Engineer: The target is a DUF3768 domain-containing protein from the Agrobacterium tumefaciens complex.

Target sequence: MGCAFKQNISGNAAGRAAAIREKNDAFRKSLSSGRVVLTPGVTNLNADHQRAVISGMKDFDDFSTDNDPYGEHDFGAVTVEDAVFFWKIDYYDLDLQFGSSDPADDDVTCRVLTIMRADEY

Starting nanobody, numbered sequentially along the chain: QVQLVESGGGLAKPGGSLRLSCVATGTFYYKLAPGWYRQAPGKDRELVAEIVIIISFNYADSVKGRFTISRDDAKNAVYLQMSDLKSEDTAVYYCNILVLDKPRYPHGLKNYWGQGTRVTVSS

Predicted structure:
């Protein structure tokens, strides 16, 4: 499934952050339940190099209050052969036109994971 | 502007095969996240198959093992090979691509759809 449909659920702020984090982690590791986009700096890599970047992204767990202040696990970096790549999850509405009104609610959110070279950021 | 043109739909019998094609024309930075969606009468549009990265694909559970998505970048084309067709595969099939809008982050996105090609599976 690309983007899911329909249920209105809300929770407290800590529960919302945890729900968002769980959804982001699942998406990053499965590459399903959202849209994945690669920038030219990634699409121009050969297949083995792309696999290394993706694997590094899936294995990333170096989150801290400095790089992940809201605990959402929506951004990180991976180094492959001395080049740095970033990955970022953004929350869009279902039509991919505007930001989501509620990132904890899959009925109104389409997650987009962008994988890019650091100099494309 | 990008335009998507689907072809290859039509009438098939249960157990038969069809191959859908989608050709992209126009100006775009990159063709990204190509996929096929379908919409049966009275139902919402659903993902059938998509190419996530060079080696990673997503398929709807109902089509796994029967449908294969592929791409030919030299022709700017995306294909859906459909085998072992079933009556529940009857739908209008739409090609979709997600294209980067800007060269730098936040890259922005443009979401393009084809006009649709009808697939009917009936005995």
């Amino acid at each position: 499934m690309g983007c899911a449909f329909k249920q209105n659920i809300s929770g407290n702020a800590a529960g919302r952050a945890a729900a968002i984090r769980e959804k982001n982690d699942a998406f990053r590791k499965s590459l399903s339940s959202g849209r994945v986009v690669l920038t030219p700096g990634v699409t121009n890599l050969n297949a083995d190099h792309q696999r290394a970047v993706i694997s590094g992204m899936k294995d990333f767990d170096d989150f801290s209050t400095d790089n992940d202040p809201y605990g959402e696990h929506d951004f990180g970096a991976v180094t492959v052969e001395d080049a740095v790549f970033f990955w970022k999850i953004d929350y869009y509405d279902l039509d991919l036109q505007f930001g989501s009104s509620d990132p904890a609610d899959d009925d109104v959110t389409c997650r987009v994971l962008t994988i890019m070279r650091a100099d494309e950021y | 502007q990008v335009q998507l043109v689907e072809s290859g739909g039509g009438l098939a019998k249960p157990g038969g095969s069809l191959r859908l094609s989608c050709v992209a024309t126009g100006t775009f930075y990159y063709k990204l996240a190509p996929g096929w969606y379908r919409q049966a009468p009275g139902k919402d549009r659903e993902l059938v198959a998509e190419i996530v990265i060079i080696i990673s694909f997503n398929y709807a559970d109902s089509v796994k093992g029967r449908f294969t998505i592929s791409r030919d970048d030299a022709k700017n084309a995306v294909y859906l090979q459909m085998s072992d067709l079933k009556s529940e595969d009857t739908a209008v099939y739409y090609c979709n691509i997600l294209v980067l809008d800007k060269p730098r982050y936040p890259h922005g996105l443009k979401n393009y759809w084809g006009q649709g090609t009808r697939v009917t599976v009936s005995s």

Analyst: Every structure and effect described here comes from a computed prediction, not a measurement.

Engineer: What happens with Y30W? The binder's Y30, in CDR1, rests on target P40.

Analyst: Predicted affinity falls sharply, and the model finds no reliable placement for the binder. Tryptophan may be too bulky for this spot.

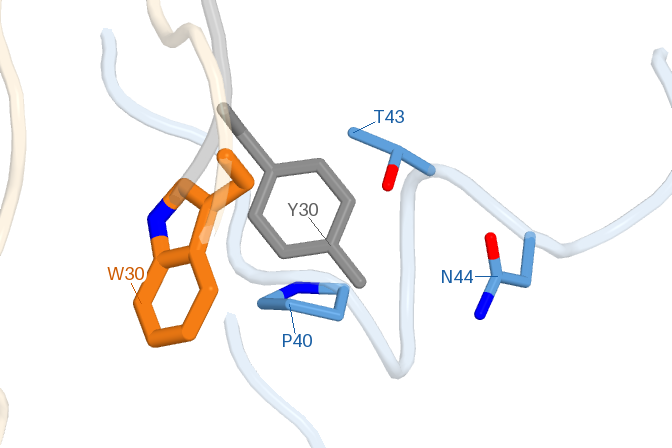
Y30W near target P40, T43 and N44, with the old side chain gray, the new one orange and target residues blue. In every panel, a dashed line is a polar contact in that particular model; the text counts only contacts that most of the models share.

Engineer: And Y105L, in CDR3? The tyrosine lies against target K88, D90, M116 and Y121, hydrogen-bonds to D90 and shares a backbone hydrogen bond with E120.

Analyst: This design is much less likely to bind, by the model, and its pose is uncertain. Leucine probably cannot stand in for the broad ring and its hydroxyl.

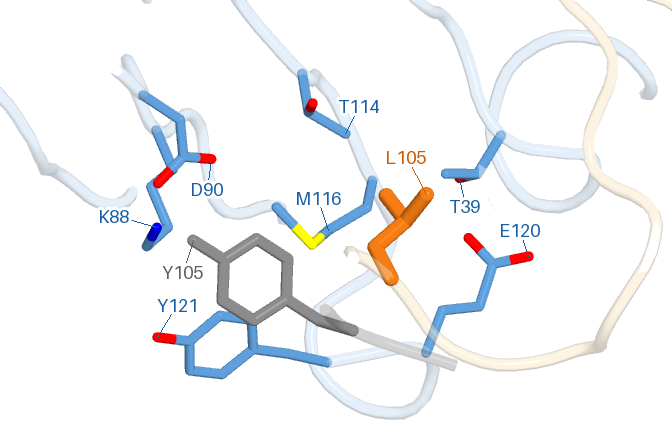
Y105L among target K88, D90, M116, E120 and Y121.

Engineer: What does L109S do, where the CDR3 leucine touches target Y92 and V112?

Analyst: Predicted affinity decreases greatly, with no dependable complex. Serine is presumably too small and polar to cover that hydrophobic patch.

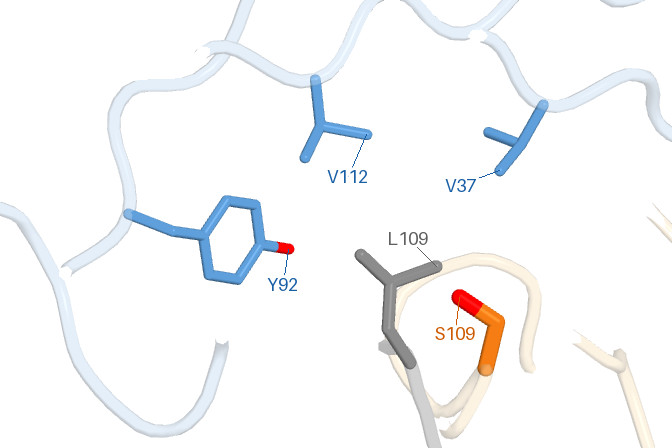
L109S overlaid on the reference pose, beside target V37, Y92 and V112.

Engineer: How about I54R+S56G, in CDR2? Binder I54 meets target A47 and Q50, while S56 has no lasting contact.

Analyst: The pair is predicted to bind far more weakly, without a trustworthy pose. Arginine may fit badly against the target helix, or glycine may loosen the loop; their effects cannot be separated.

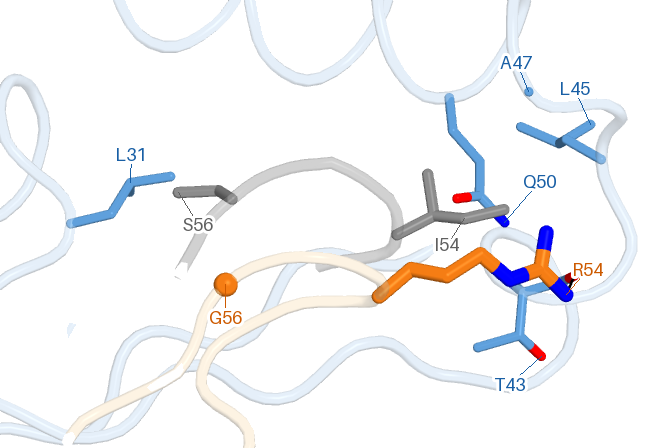
I54R+S56G near target T43, A47 and Q50.

Engineer: And I53Y? This CDR2 isoleucine sits against the target's L38 and I54.

Analyst: Predicted affinity falls steeply, and the binding geometry is unresolved. The space between the target's strand and helix probably cannot take a large ring.

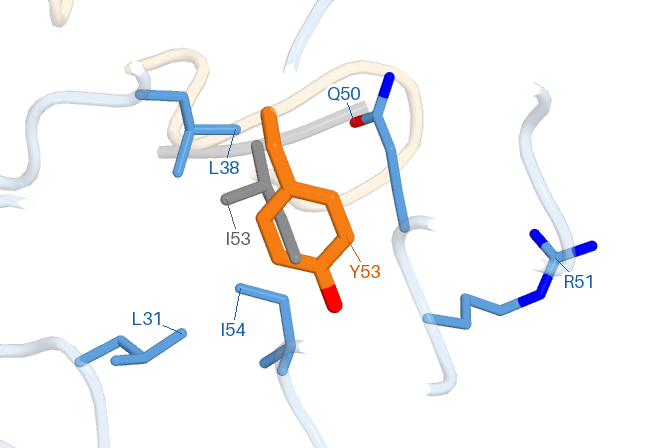
I53Y beside target L31, L38, R51 and I54.

Engineer: What about Y30M+L98P? Binder Y30 touches target P40, and L98, in CDR3, touches target R35.

Analyst: By the model, it is far less likely to bind, and no clear pose emerges. Proline could distort the base of CDR3, though methionine may share the blame.

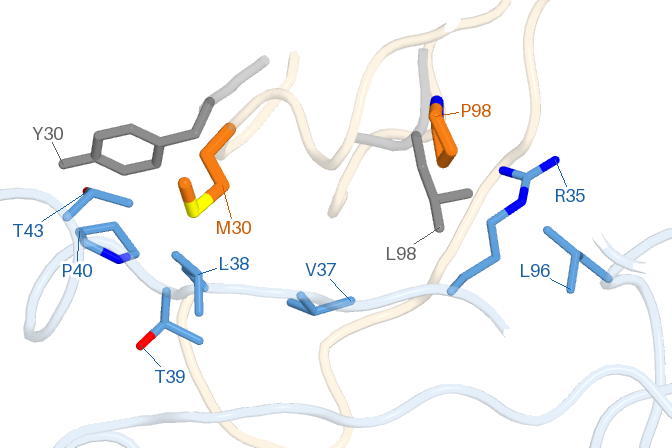
Y30M+L98P with target R35, V37, P40 and L96.

Engineer: How does Y30N+I55L fare? Besides that tyrosine on target P40, it changes a CDR2 isoleucine lying against target R51.

Analyst: Predicted affinity rises, so this replaces the starting design as the reference that new designs build on. N30 grazes target V37 and L38, and L55 only brushes R51. Binder K31 gains target T43, while binder L32 loses V37. These light contacts do not explain the gain, and neither replacement can take sole credit.

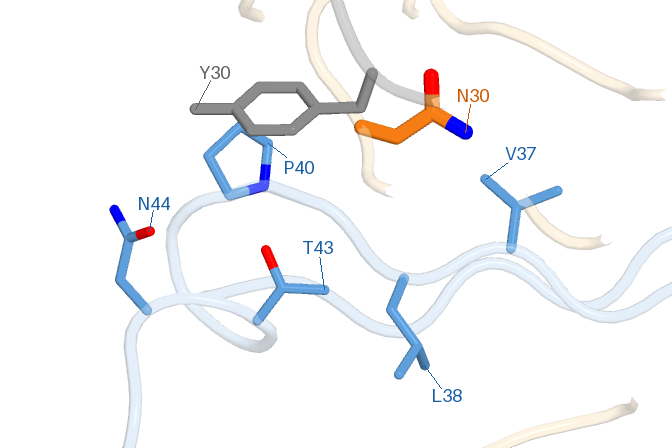
Y30N near target V37, L38, P40 and T43.

Engineer: And Y105T+L109M? The binder's tyrosine sits at target K88, D90 and their neighbours, and its leucine at target Y92 and V112.

Analyst: There is a large decrease in predicted affinity, and the model cannot place the binder reliably. Given Y105L, losing the tyrosine is a plausible cause; methionine's part is unknown.

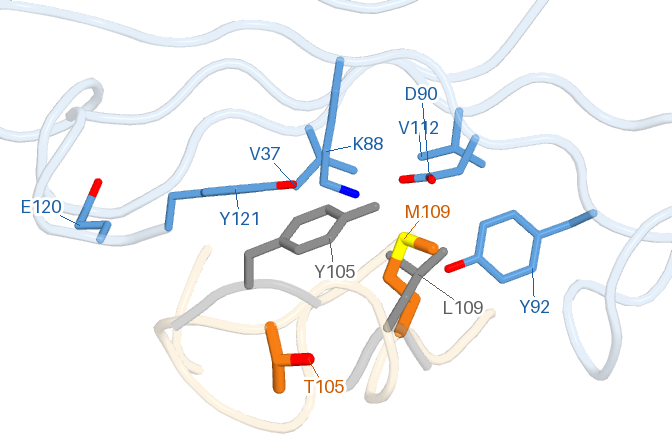
Y105T+L109M among target K88, D90, Y92, V112 and Y121.

Engineer: What comes of I53T? In the reference, this isoleucine touches target L31, L38 and I54.

Analyst: The design is predicted to bind more tightly and becomes the reference. Threonine keeps target L38 and I54, binder N58 gains target S32, and binder R104 hydrogen-bonds to the backbone of target D119. Considering I53Y, a compact branched side chain may let CDR2 settle better.

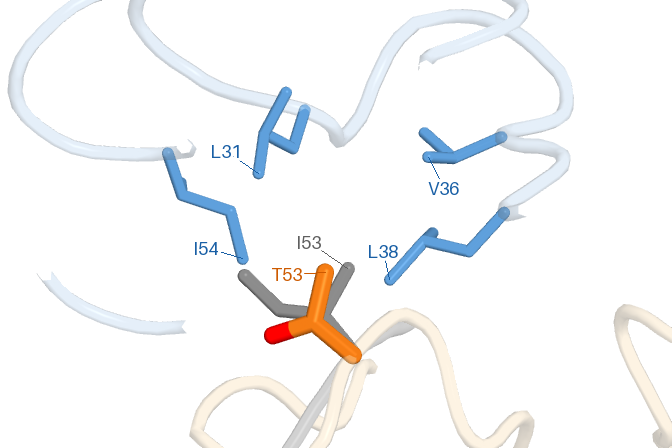
I53T beside target L31, V36, L38 and I54.

Engineer: What about Y29D+T53I? Binder Y29, in CDR1, skims target P40, and T53 rests on target L38 and I54.

Analyst: Predicted affinity decreases. D29 makes no stable contact, I53 keeps threonine's partners, and CDR3 contacts rearrange, with R104 losing its bond to target D119. Undoing the threonine probably contributes, but aspartate may also cost something.

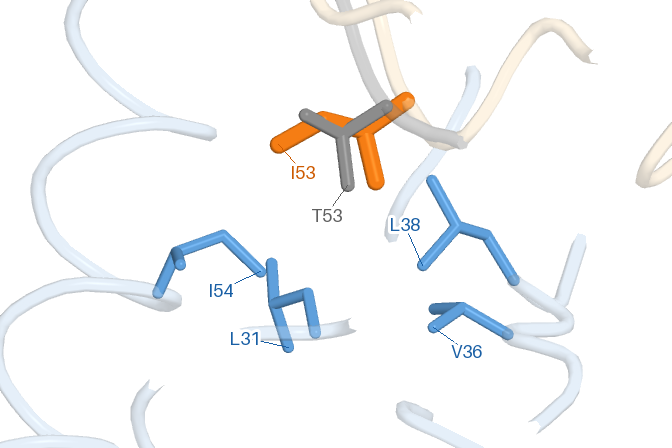
T53I with target L31, V36, L38 and I54.

Engineer: And N58K, where the CDR2 asparagine touches target S32?

Analyst: Predicted affinity is essentially unchanged, so the reference keeps N58. Lysine retains that contact and hydrogen-bonds to the backbone of target G34. The cost of ordering a flexible side chain may offset the bond.

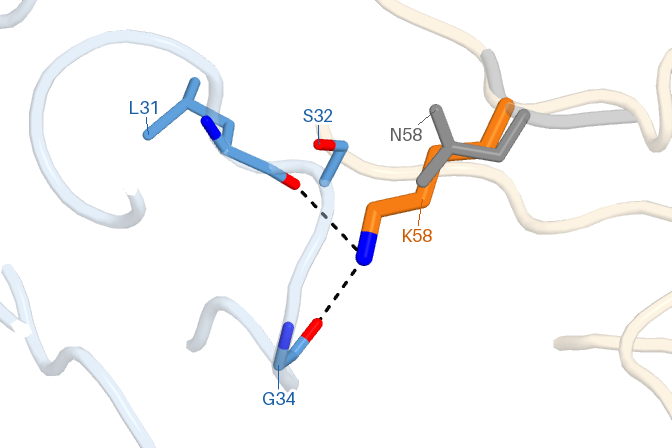
N58K near target L31, S32 and G34.

Engineer: How does N30H do? The asparagine now makes only glancing contact with target L38 and P40.

Analyst: Predicted affinity increases, and H30 joins the reference. It hydrogen-bonds to the backbone of target L38 and lies against T39, P40 and T43, while binder Y105 gains a hydrogen bond to target K88. A small polar ring seems to provide both packing and a backbone partner without tryptophan's bulk.

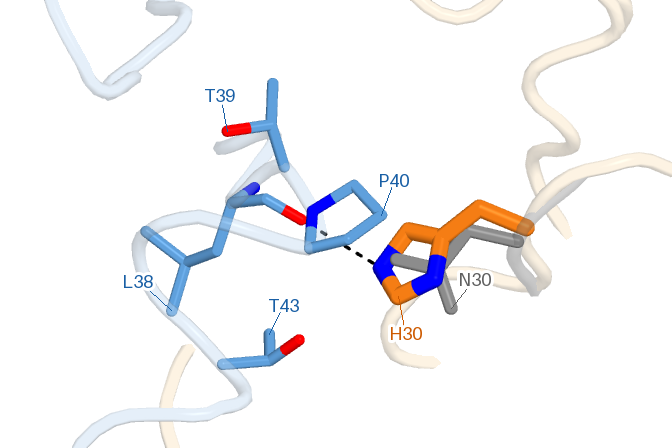
N30H among target L38, T39, P40 and T43.

Engineer: What about L32N? This CDR1 leucine covers target V37.

Analyst: It is less likely to bind, by the model. Asparagine still touches V37 and adds a hydrogen bond to the backbone of target L38, but binder L100 loses target T39, and R104 loses target D119 and E120. The new bond may not repay placing a polar amide against valine.

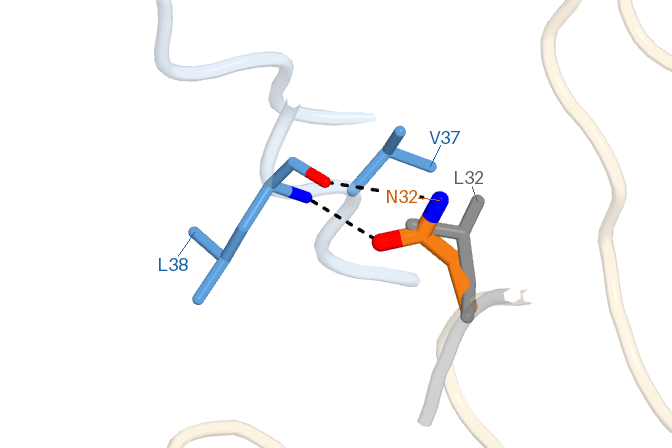
L32N beside target V37 and L38.

Engineer: And L109I, at the leucine resting on target Y92 and V112?

Analyst: The design is predicted to bind about as tightly, and L109 stays. Isoleucine lightly touches target V37, Y92, L96, V112 and T114. Unlike serine, it preserves hydrophobic bulk, which is probably what this patch needs.

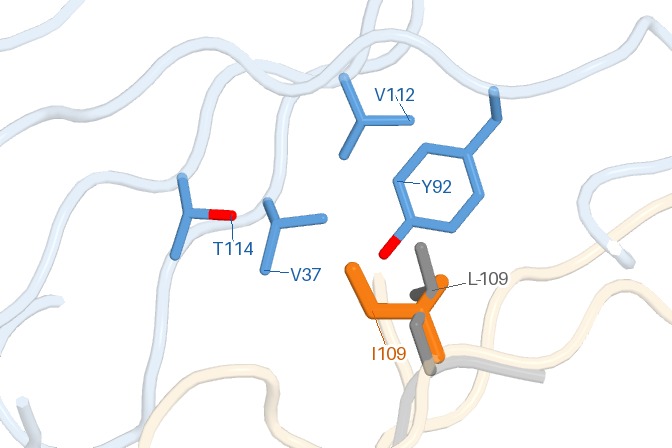
L109I near target V37, Y92, V112 and T114.

Engineer: What does Y105R do? The tyrosine now hydrogen-bonds to target K88 and D90, while still contacting M116, E120 and Y121.

Analyst: Predicted affinity falls a long way. Arginine finds no lasting partner, the binder shifts, and its H30 loses target L38, T39 and T43. As with the other replacements here, the missing ring and hydroxyl are the likely cause.

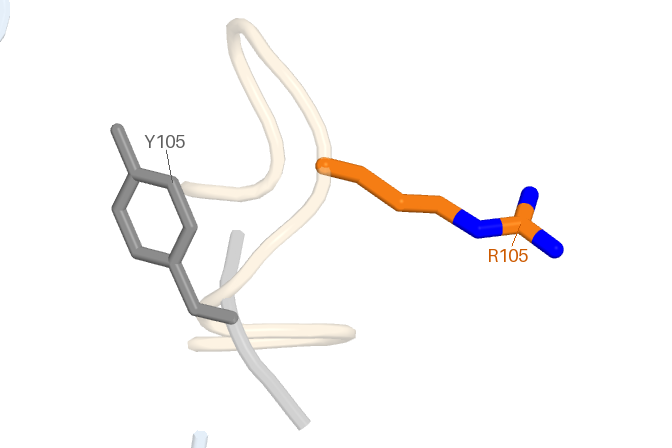
Y105R, with the reference binder overlaid on this design's pose.

Engineer: How about Y29S? In the current reference, that tyrosine leans on target P40.

Analyst: This one is predicted to bind more weakly. Serine holds no steady contact, and binder H30 loses target T39 and its bond to L38. Aromatic rings pack well on proline, and this one may also steady the neighbouring histidine.

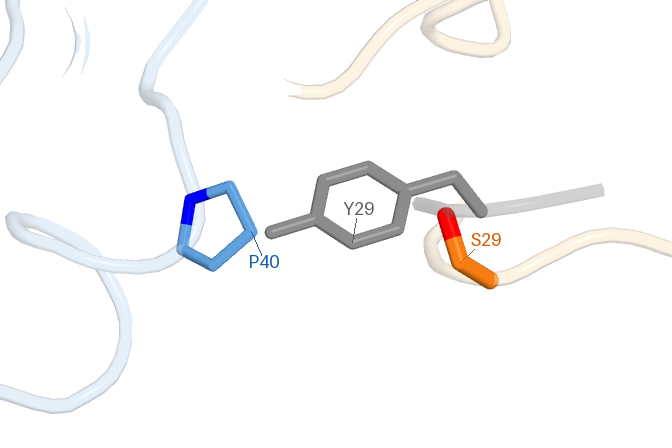
Y29S beside target P40.

Engineer: And L32A, at the leucine over target V37?

Analyst: Predicted affinity decreases. Alanine makes no persistent contact, binder L100 loses V37 too, and H30 loses its bond to target L38, although some contacts form elsewhere. Together with L32N, this suggests that V37 needs a sizeable nonpolar partner.

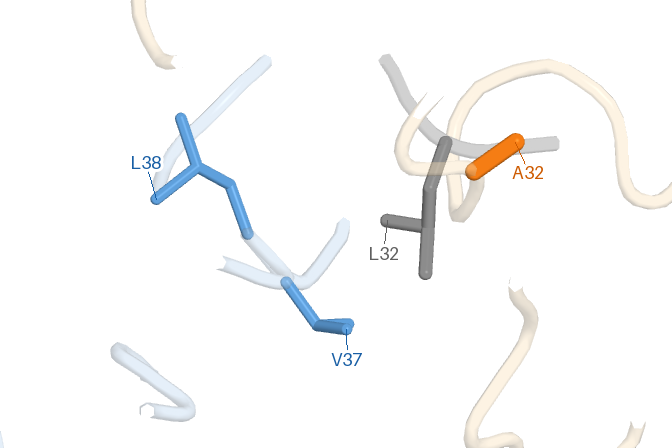
L32A with target V37 and L38.

Engineer: What about R104H+Y105R? Binder R104 bonds to the backbone of target D119 and touches E120, while Y105 occupies its site at target K88 and D90.

Analyst: The model makes it much less likely to bind. H104 rests on target Y121, R105 has no stable contact, and binder H30 and H107 lose contacts as well. Y105R alone causes a large predicted loss, so histidine apparently cannot compensate.

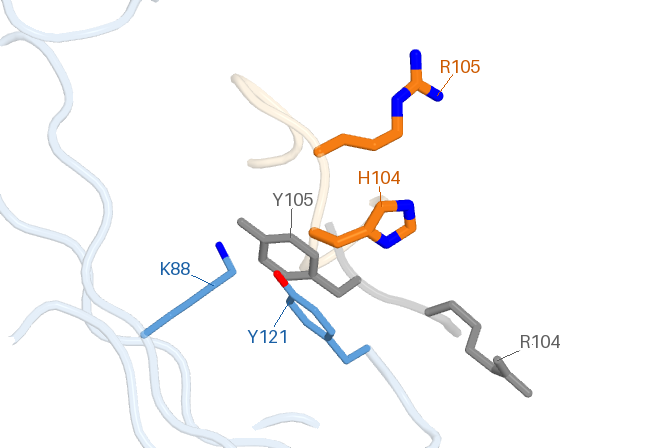
R104H+Y105R near target K88 and Y121, with the reference binder overlaid on this design's pose.

Engineer: Which design is best overall?

Analyst: The one carrying Y30H+I53T+I55L relative to the start. It is predicted to bind far more tightly than the starting nanobody, with a confidently modelled interface.

Final sequence: QVQLVESGGGLAKPGGSLRLSCVATGTFYHKLAPGWYRQAPGKDRELVAEIVTILSFNYADSVKGRFTISRDDAKNAVYLQMSDLKSEDTAVYYCNILVLDKPRYPHGLKNYWGQGTRVTVSS

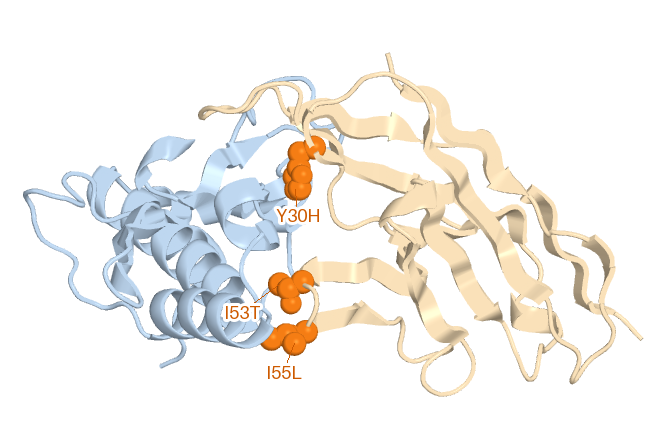
The whole final complex, with the target pale blue, the binder pale orange and side chains that differ from the start as orange spheres.

Engineer: What does this target want from a binder?

Analyst: In CDR3, the predictions favor tyrosine at 105, packing against target M116 and Y121 and hydrogen-bonding to K88 and D90, plus leucine or isoleucine at 109 over target Y92 and V112. In CDR1, they favor histidine at 30 to meet the backbone of target L38, flanked by tyrosine at 29 on target P40 and leucine at 32 on target V37. In CDR2, they favor a compact threonine at 53. The binder's nonpolar I54 and L55 lie along the target helix, though their individual worth is unresolved.

The predictions argue against tryptophan at 30, tyrosine at 53, small or polar side chains at 32 and 109, and giving up the tyrosine at 29 or, especially, 105. An added hydrogen bond alone, as at 32 or 58, does not ensure higher predicted affinity.